Designing a minibinder for a Nitrosomonas AAA domain-containing protein

A tyrosine sits on a helix of the target, beside a proline and a pair of leucines, offering both a flat ring to pack against and a hydroxyl for hydrogen bonding. Loops bearing serines, glycines and lysines make up much of the surrounding site. The target is an AAA domain-containing protein from Nitrosomonas, possibly a single domain of it, and the binder is a helical miniprotein of 64 residues.

Target sequence: MRRVTTESDIRILKVATCPSLSGKSTLTYQIGCIAESDIQFRIVANTGGGFFSKEWIALNATLDAFNKRQADKPIVSLLLYPLFQGKSLNTPAFLLAALKQEGLVIPLDENPKHYTQLPSDAFMAEVEKLMQTAIDPKADGSKKTTSKKSASKS

Starting binder: QENIEDLLSDDFQSPPELAGYLAEEYRQAPDDPEYREIIRSILRRLYKKNPKLFEHFRKIFEAQ

Predicted structure:
């Protein structure tokens, strides 16, 4: 049951957009954390019509799924399929697109549906900064958490 | 009888295209049983939704 986390346990660090892997739609995703350490991703919207699930998925679970693959084999979105309760094929692909936007994977020249993992140093440095400065516990899910302290006063 | 549109994305425009991709990924991964099981589980679900379109791939998800 590790992939199902209650929303009350997750502090939202970042809300961002990225193109889908095909580029035909724009995705909105969130990055959050549990206990200032356990990084979580969630897809919350797309501009296309395809169904997806809005499940928080631990970054460590995604990296474990990639690392279970043989080292000489590429990363593909299908590796993420078992992480989701919802069984749309969109959700694994949307999560991979968010990982690509964050610089954690890059497509291979010989097959753009295949990916390789990139070093995570820059991403983790950004997340660490967000954990130290972000105080917005649920930015996308509730407007009142973002408007009470900082935005409305400026 | 097509309820598989809920499973498709802008990455796959048709069920035959998706099935071909899954079969090729299966063929390329003989030594990766966990990945093969992911593929089989997806093909099994697609077959339940449209048996005619996925009949050619039945051996992949039934064999084990």
């Amino acid at each position: 049951m590790r992939r199902v986390t209650t929303e009350s346990d997750i502090r939202i660090l970042k809300v961002a957009t990225c193109p889908s892997l095909s580029g035909k739609s724009t995705l909105t995703y969130q990055i959050g954390c549990i206990a200032e350490s356990d990084i979580q991703f969630r897809i919350v919207a797309n501009t296309g019509g395809g169904f997806f699930s809005k499940e928080w998925i631990a970054l460590n679970a995604t990296l474990d799924a990639f690392n279970k693959r043989q080292a000489d084999k590429p990363i593909v979105s299908l590796l993420l399929y078992p992480l989701f309760q919802g069984k749309s094929l969109n959700t694994p692909a949307f999560l991979l697109a968010a990982l690509k936007q964050e610089g954690l994977v890059i497509p291979l020249d010989e097959n753009p549906k295949h990916y390789t993992q990139l070093p995570s140093d820059a991403f983790m440095a950004e997340v660490e900064k967000l954990m130290q400065t972000a105080i917005d516990p649920k930015a996308d899910g509730s407007k009142k958490t973002t408007s009470k302290k900082s935005a409305s006063k400026s | 009888q097509e309820n598989i549109e809920d499973l498709l994305s802008d990455d796959f425009q048709s069920p035959p295209e998706l099935a071909g991709y899954l079969a090729e990924e299966y063929r390329q991964a003989p030594d990766d049983p966990e990945y093969r099981e992911i593929i089989r589980s997806i093909l099994r679900r697609l077959y339940k939704k449209n048996p005619k379109l996925f009949e050619h791939f039945r051996k992949i998800f039934e064999a084990q």

All structures and binding outcomes here come from computation, and none has been measured.

At the start, the binder's second and third helices lay Tyr21, Leu22, Tyr35, Ile38 and Ile42 against the target's patch around Leu78 and Tyr81. The loop after the binder's first helix brings Asp10 and Asp11 up to target Ser22. Each trial alters the template, meaning the best design so far, and is judged against it. Replacements carry forward only when the variant becomes the new template.

Trial 1 makes L7V and D11E, which together are expected to enhance affinity. Binder Asp11 has a hydrogen bond to the backbone of target Ser22, whereas Glu11 lies against target Leu21 and Ala93, bonds to Ser77, and uses its backbone to bond to Lys113. Position 7, in the first helix, only grazes the target either way, and binder Asp6 leaves target Phe51. Glutamate's extra reach is the likelier cause, though the replacements are not separated. This variant becomes the template.

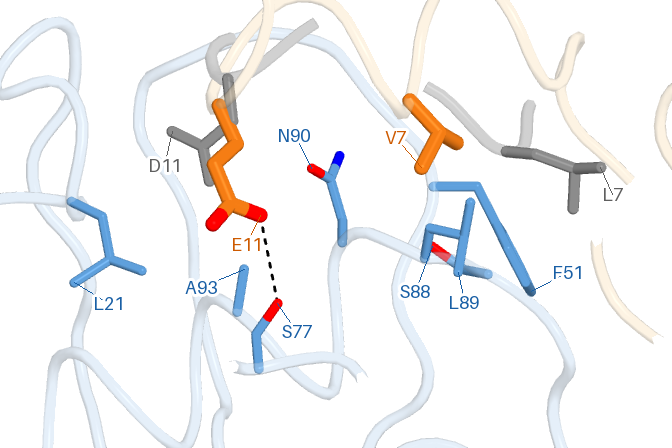
D11E and L7V near target Leu21, Ser77, Leu89 and Ala93, with old side chains gray, new ones orange and target residues blue. Dashes in these pictures mark polar contacts in a single prediction; the text counts only contacts that most of the models share.

Trial 2 pairs D10S with E11L, and the predicted effect is strongly negative. In the template, binder Asp10 bonds to target Ser20 and Ser22 and rests on Phe94. The variant cannot be placed reliably, so its contacts are unknown, but a leucine side chain could not keep the bond to target Ser77.

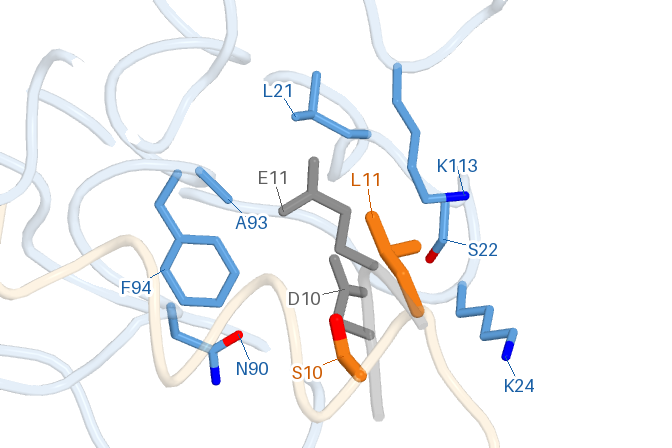
D10S and E11L laid onto the template's pose, near target Leu21, Ser22, Phe94 and Lys113.

In trial 3, Y21F and E34V leave predicted affinity about the same. Binder Phe21 keeps the tyrosine's packing against target Leu78 and Lys113 and adds Val76, which suggests that the hydroxyl is dispensable. Binder position 34, in the third helix, gives up only a glancing contact with target Lys68.

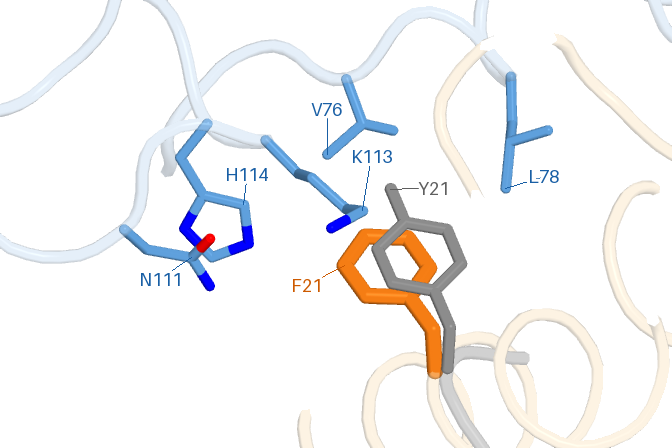
Y21F beside target Val76, Leu78 and Lys113.

Trial 4, E11N alone, is expected to reduce affinity greatly. Asparagine merely brushes target Ser22, the glutamate's contacts are gone, and binder Asp10 loses its backbone bond to that serine. Asparagine is as short as the original aspartate, supporting the idea that this position needs reach.

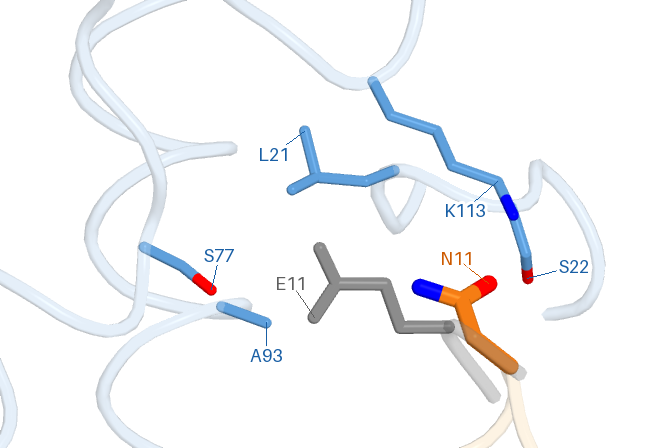
E11N with target Leu21, Ser22, Ser77 and Lys113.

Trial 5 combines E2Y and E11R, with a strongly negative predicted effect. Binder position 2 has no stable contact before or after. Arg11 still reaches target Leu21 and Ser77 but loses Ala93 and Lys113. Length alone seems insufficient, and a bulky positive group may be unwelcome near that lysine.

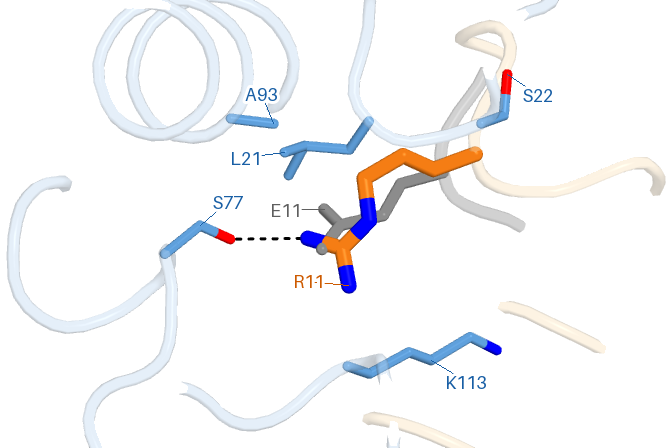
E11R with target Leu21, Ser77, Ala93 and Lys113.

A large drop in affinity is expected from Q1W and Y35E in trial 6. The binder's first residue stays clear of the target. Its Tyr35 spreads across target Arg69, Val76, Leu78 and Leu79, of which Glu35 keeps only Leu79. A salt bridge forms to target Lys73, but the one between binder Asp32 and target Arg69 disappears. The new charge pair apparently cannot make up for a broad ring on a largely nonpolar surface.

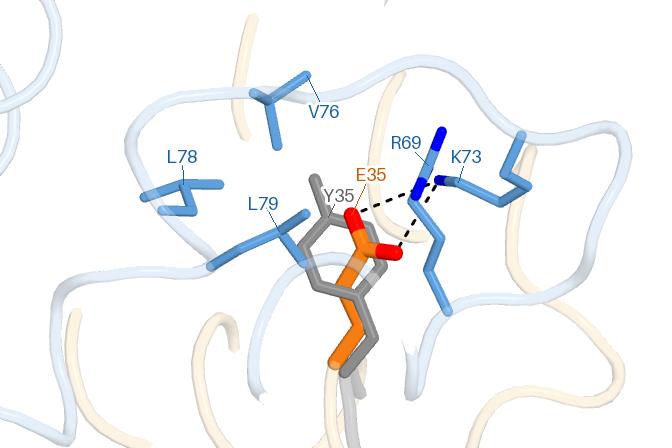
Y35E among target Arg69, Lys73, Val76, Leu78 and Leu79.

Trial 7 makes Q1M, and the predicted effect is neutral. Neither side chain at this end of the binder settles against the target.

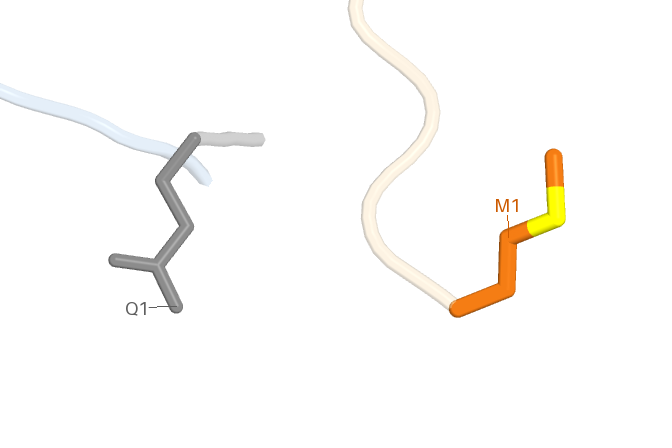
Q1M, with the old binder laid onto the new pose and no target residue near enough to draw.

In trial 8, S9Q and Y35I are expected to reduce affinity. Gln9, in the binder's loop, just skims target Gly48. Ile35 is hydrophobic, yet of the tyrosine's partners it retains only target Leu79, so the ring's breadth probably matters. Binder Glu11 also loses its bonds to target Ser77 and Lys113, and either replacement could contribute.

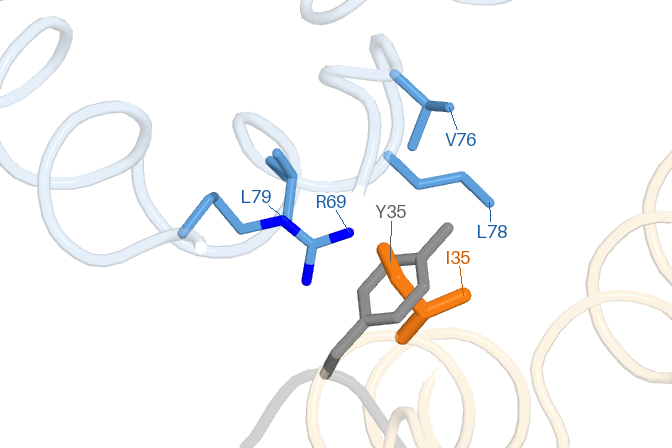
Y35I facing target Arg69, Val76, Leu78 and Leu79.

Trial 9, I38V, is expected to leave affinity essentially unchanged. The smaller side chain in the third helix still meets target Tyr81 and Pro82, so the missing carbon appears unimportant. Target Arg69 swaps its salt bridge from binder Asp32 to binder Glu25.

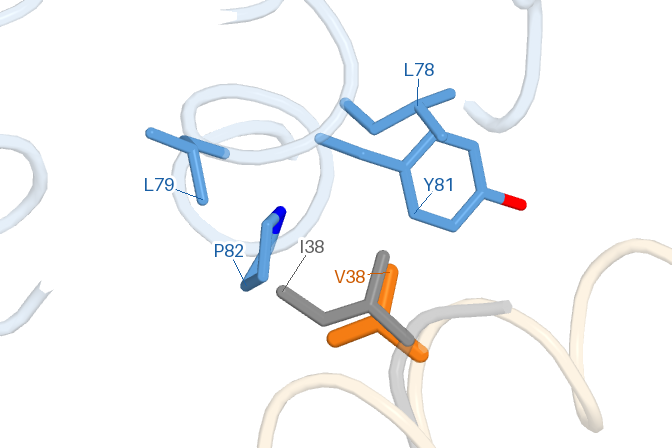
I38V against target Tyr81 and Pro82.

For E2K and L8V in trial 10, the predicted effect is again neutral. Binder Lys2 comes only fleetingly against target Phe51, and neither leucine nor valine at position 8 of the first helix holds a lasting contact.

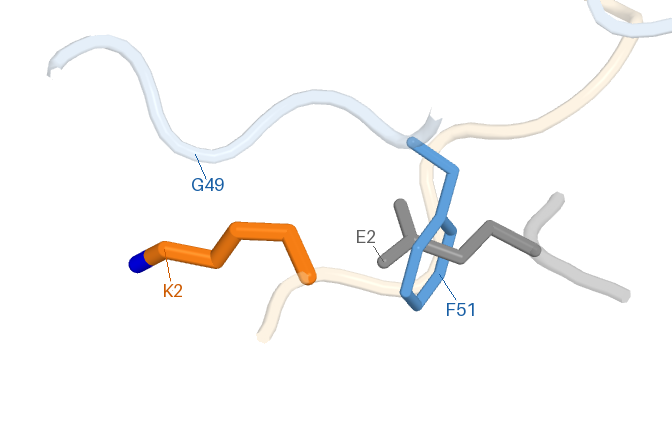
E2K near target Gly49 and Phe51, with the old binder laid onto the new pose.

Trial 11 introduces E2D and Y21R, which are expected to reduce affinity sharply. Binder position 2 remains free. Arg21 abandons target Leu78 and puts a positive charge next to target Lys113, which loses its contacts with binder Glu11 and Phe12. Lost nonpolar packing and charge repulsion are both plausible causes.

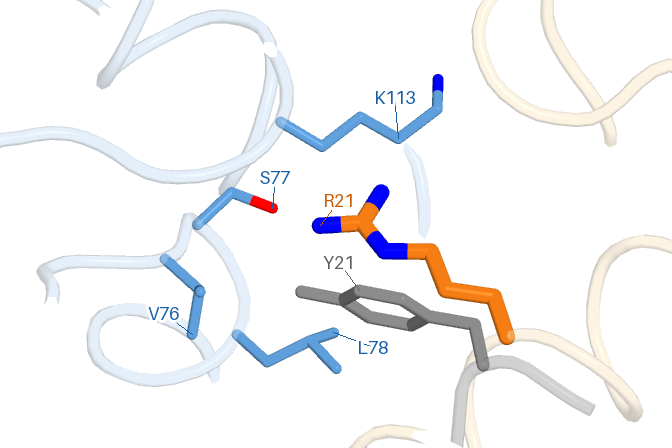
Y21R beside target Leu78 and Lys113.

Trial 12 makes D10G, and the predicted effect is positive. The aspartate's side-chain bonds to target Ser20 and Ser22 go, as does its packing on Phe94, but Gly10 bonds backbone to backbone with target Leu21 and Ser22. Binder Ser9 and Gln13 also gain bonds to target Ser22. Glycine, small and flexible, probably lets the two loops fit together more closely. The template now includes Gly10.

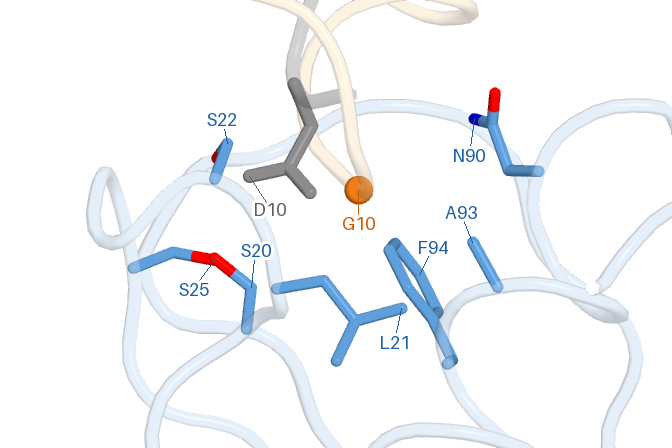
D10G next to target Ser20, Leu21, Ser22 and Phe94.

Little change in affinity is expected from R45H in trial 13. From the third helix, histidine reproduces the arginine's hydrogen bonds to target Tyr81 and the Lys87 backbone, along with its packing against Lys87 and Leu89. Arginine's full positive charge therefore seems unnecessary.

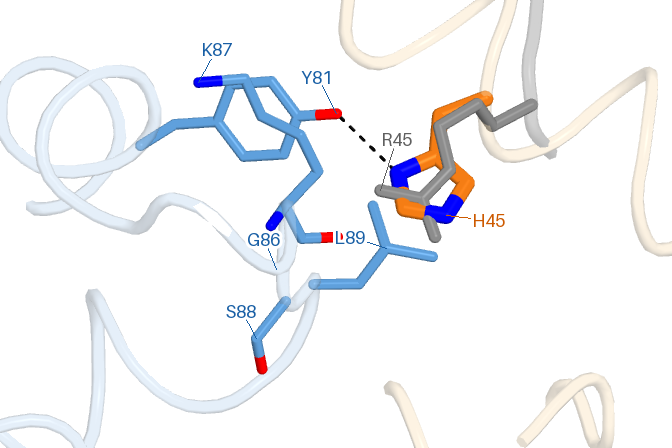
R45H with target Tyr81, Lys87 and Leu89.

Trial 14 brings E17K and L46E, with a strongly negative predicted effect. Glu17, in the binder's second helix, forms a salt bridge with target Lys113, while Lys17 finds no stable partner. Binder position 46 hardly meets target Leu89 in either form, though a charge in place of leucine might disturb the binder's own packing. The whole binder shifts on the target, and the blame cannot be divided.

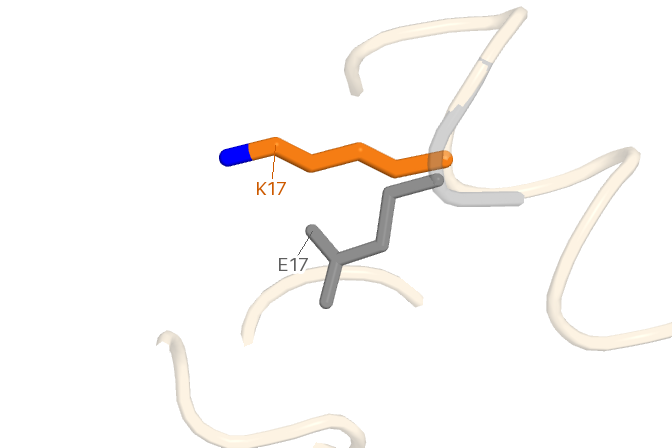
E17K, with the old binder laid onto the new pose and no target residue within drawing range.

In trial 15, S9R and I42L are expected to reduce affinity substantially. Binder Arg9 trades a backbone bond to target Ser22 for contact with Gly49. Binder Gly10 loses its backbone pairing, and Glu11 bonds to the target's Leu21 and Ser22 backbone instead of Ser77. In the third helix, Leu42 keeps target Leu89 but loses Tyr81. Either the rearranged loop or the altered packing could be responsible.

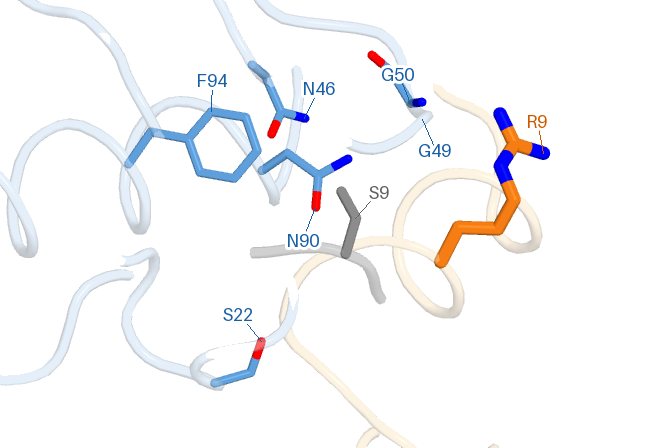
S9R near target Ser22, Gly49 and Asn90.

Trial 16 pairs L8A with R45F and is expected to enhance affinity. Binder Leu8 only skirts target Ser22, whereas Ala8 settles on target Leu89, as does binder Leu18. The backbones of binder Ser9 and Gly10 gain bonds to target Asn90. Phe45 gives up the arginine's hydrogen bonds and rests on target Lys87 alone. The small alanine may let the loop approach Asn90, but neither replacement is tested by itself. Both enter the template.

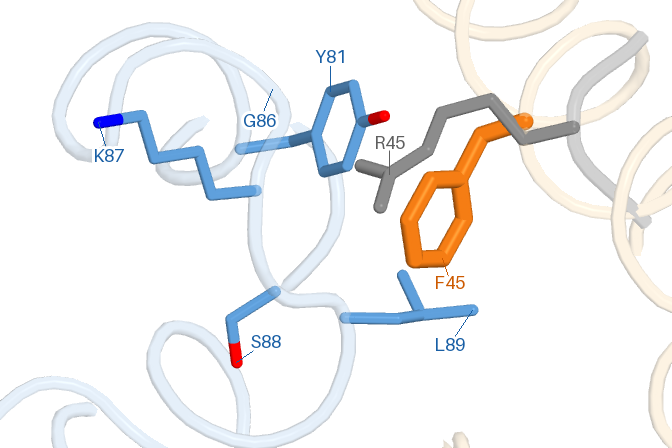
R45F with target Tyr81, Lys87 and Leu89.

For S9G and I42V in trial 17, the predicted effect is negative. Binder Gly9 preserves the backbone bonds to target Ser22 and Asn90, while Val42 keeps target Tyr81 and Leu89 but no longer reaches Leu78. Thinner packing, or a loop loosened by adjacent glycines, may outweigh the contacts gained elsewhere.

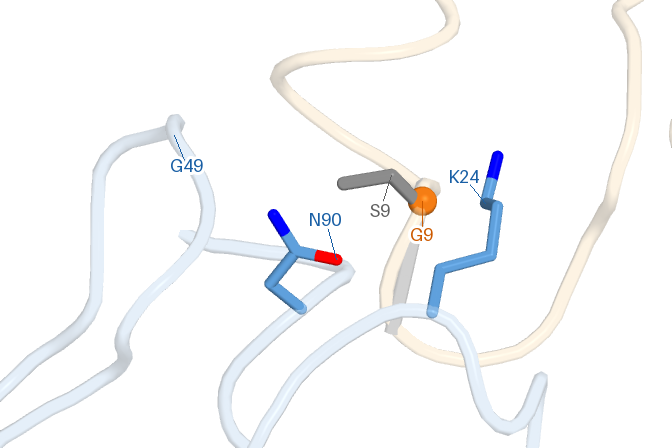
S9G near target Lys24, Gly49 and Asn90.

Trial 18 makes E2R and Y21N, which are expected to reduce affinity greatly. In this template, binder Glu2 lies against target Phe51, and binder Tyr21 against target Leu78 and Lys113. No dependable pose emerges for the variant, so contacts cannot explain the result, although a small polar asparagine would be a poor substitute for the ring.

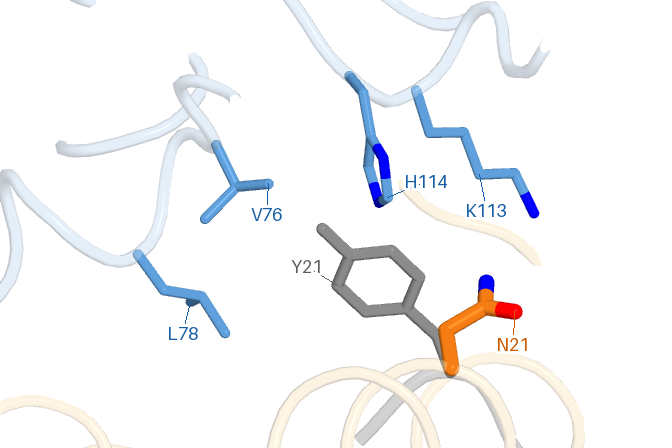
Y21N with target Val76, Leu78, Lys113 and His114.

The best design overall is the template from trial 16. It carries L7V, L8A, D10G, D11E and R45F, has a confidently modelled interface, and is predicted to bind far better than the start.

Final binder: QENIEDVASGEFQSPPELAGYLAEEYRQAPDDPEYREIIRSILRFLYKKNPKLFEHFRKIFEAQ

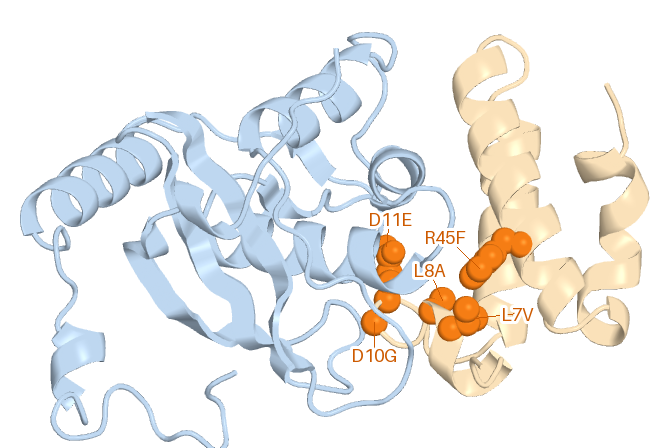
The whole final complex, with the target pale blue, the binder pale orange and side chains that differ from the start as orange spheres.

Against this target, the predictions favor a binder loop that bonds through its backbone to target Leu21, Ser22 and Asn90. Glycine at binder position 10 is the one gain traced to a single replacement. Beside it they favor glutamate at 11, which reaches target Ser77, while variants with shorter, nonpolar or positive residues there all fare worse.

On the binder's helices, they favor an aromatic ring at 21 and tyrosine at 35, both lying on target Leu78. Paired replacements also argue for keeping binder Ser9, Ile42 and Leu46, and Glu17 opposite target Lys113. Binder Ala8 and Phe45 are favored together, position 38 accepts isoleucine or valine, and position 1 appears to matter little. The changes to avoid, by these predictions, are positive charge near target Lys113, loss of the ring at binder position 21 or 35, and replacements that pull the binder's loop off the target's backbone.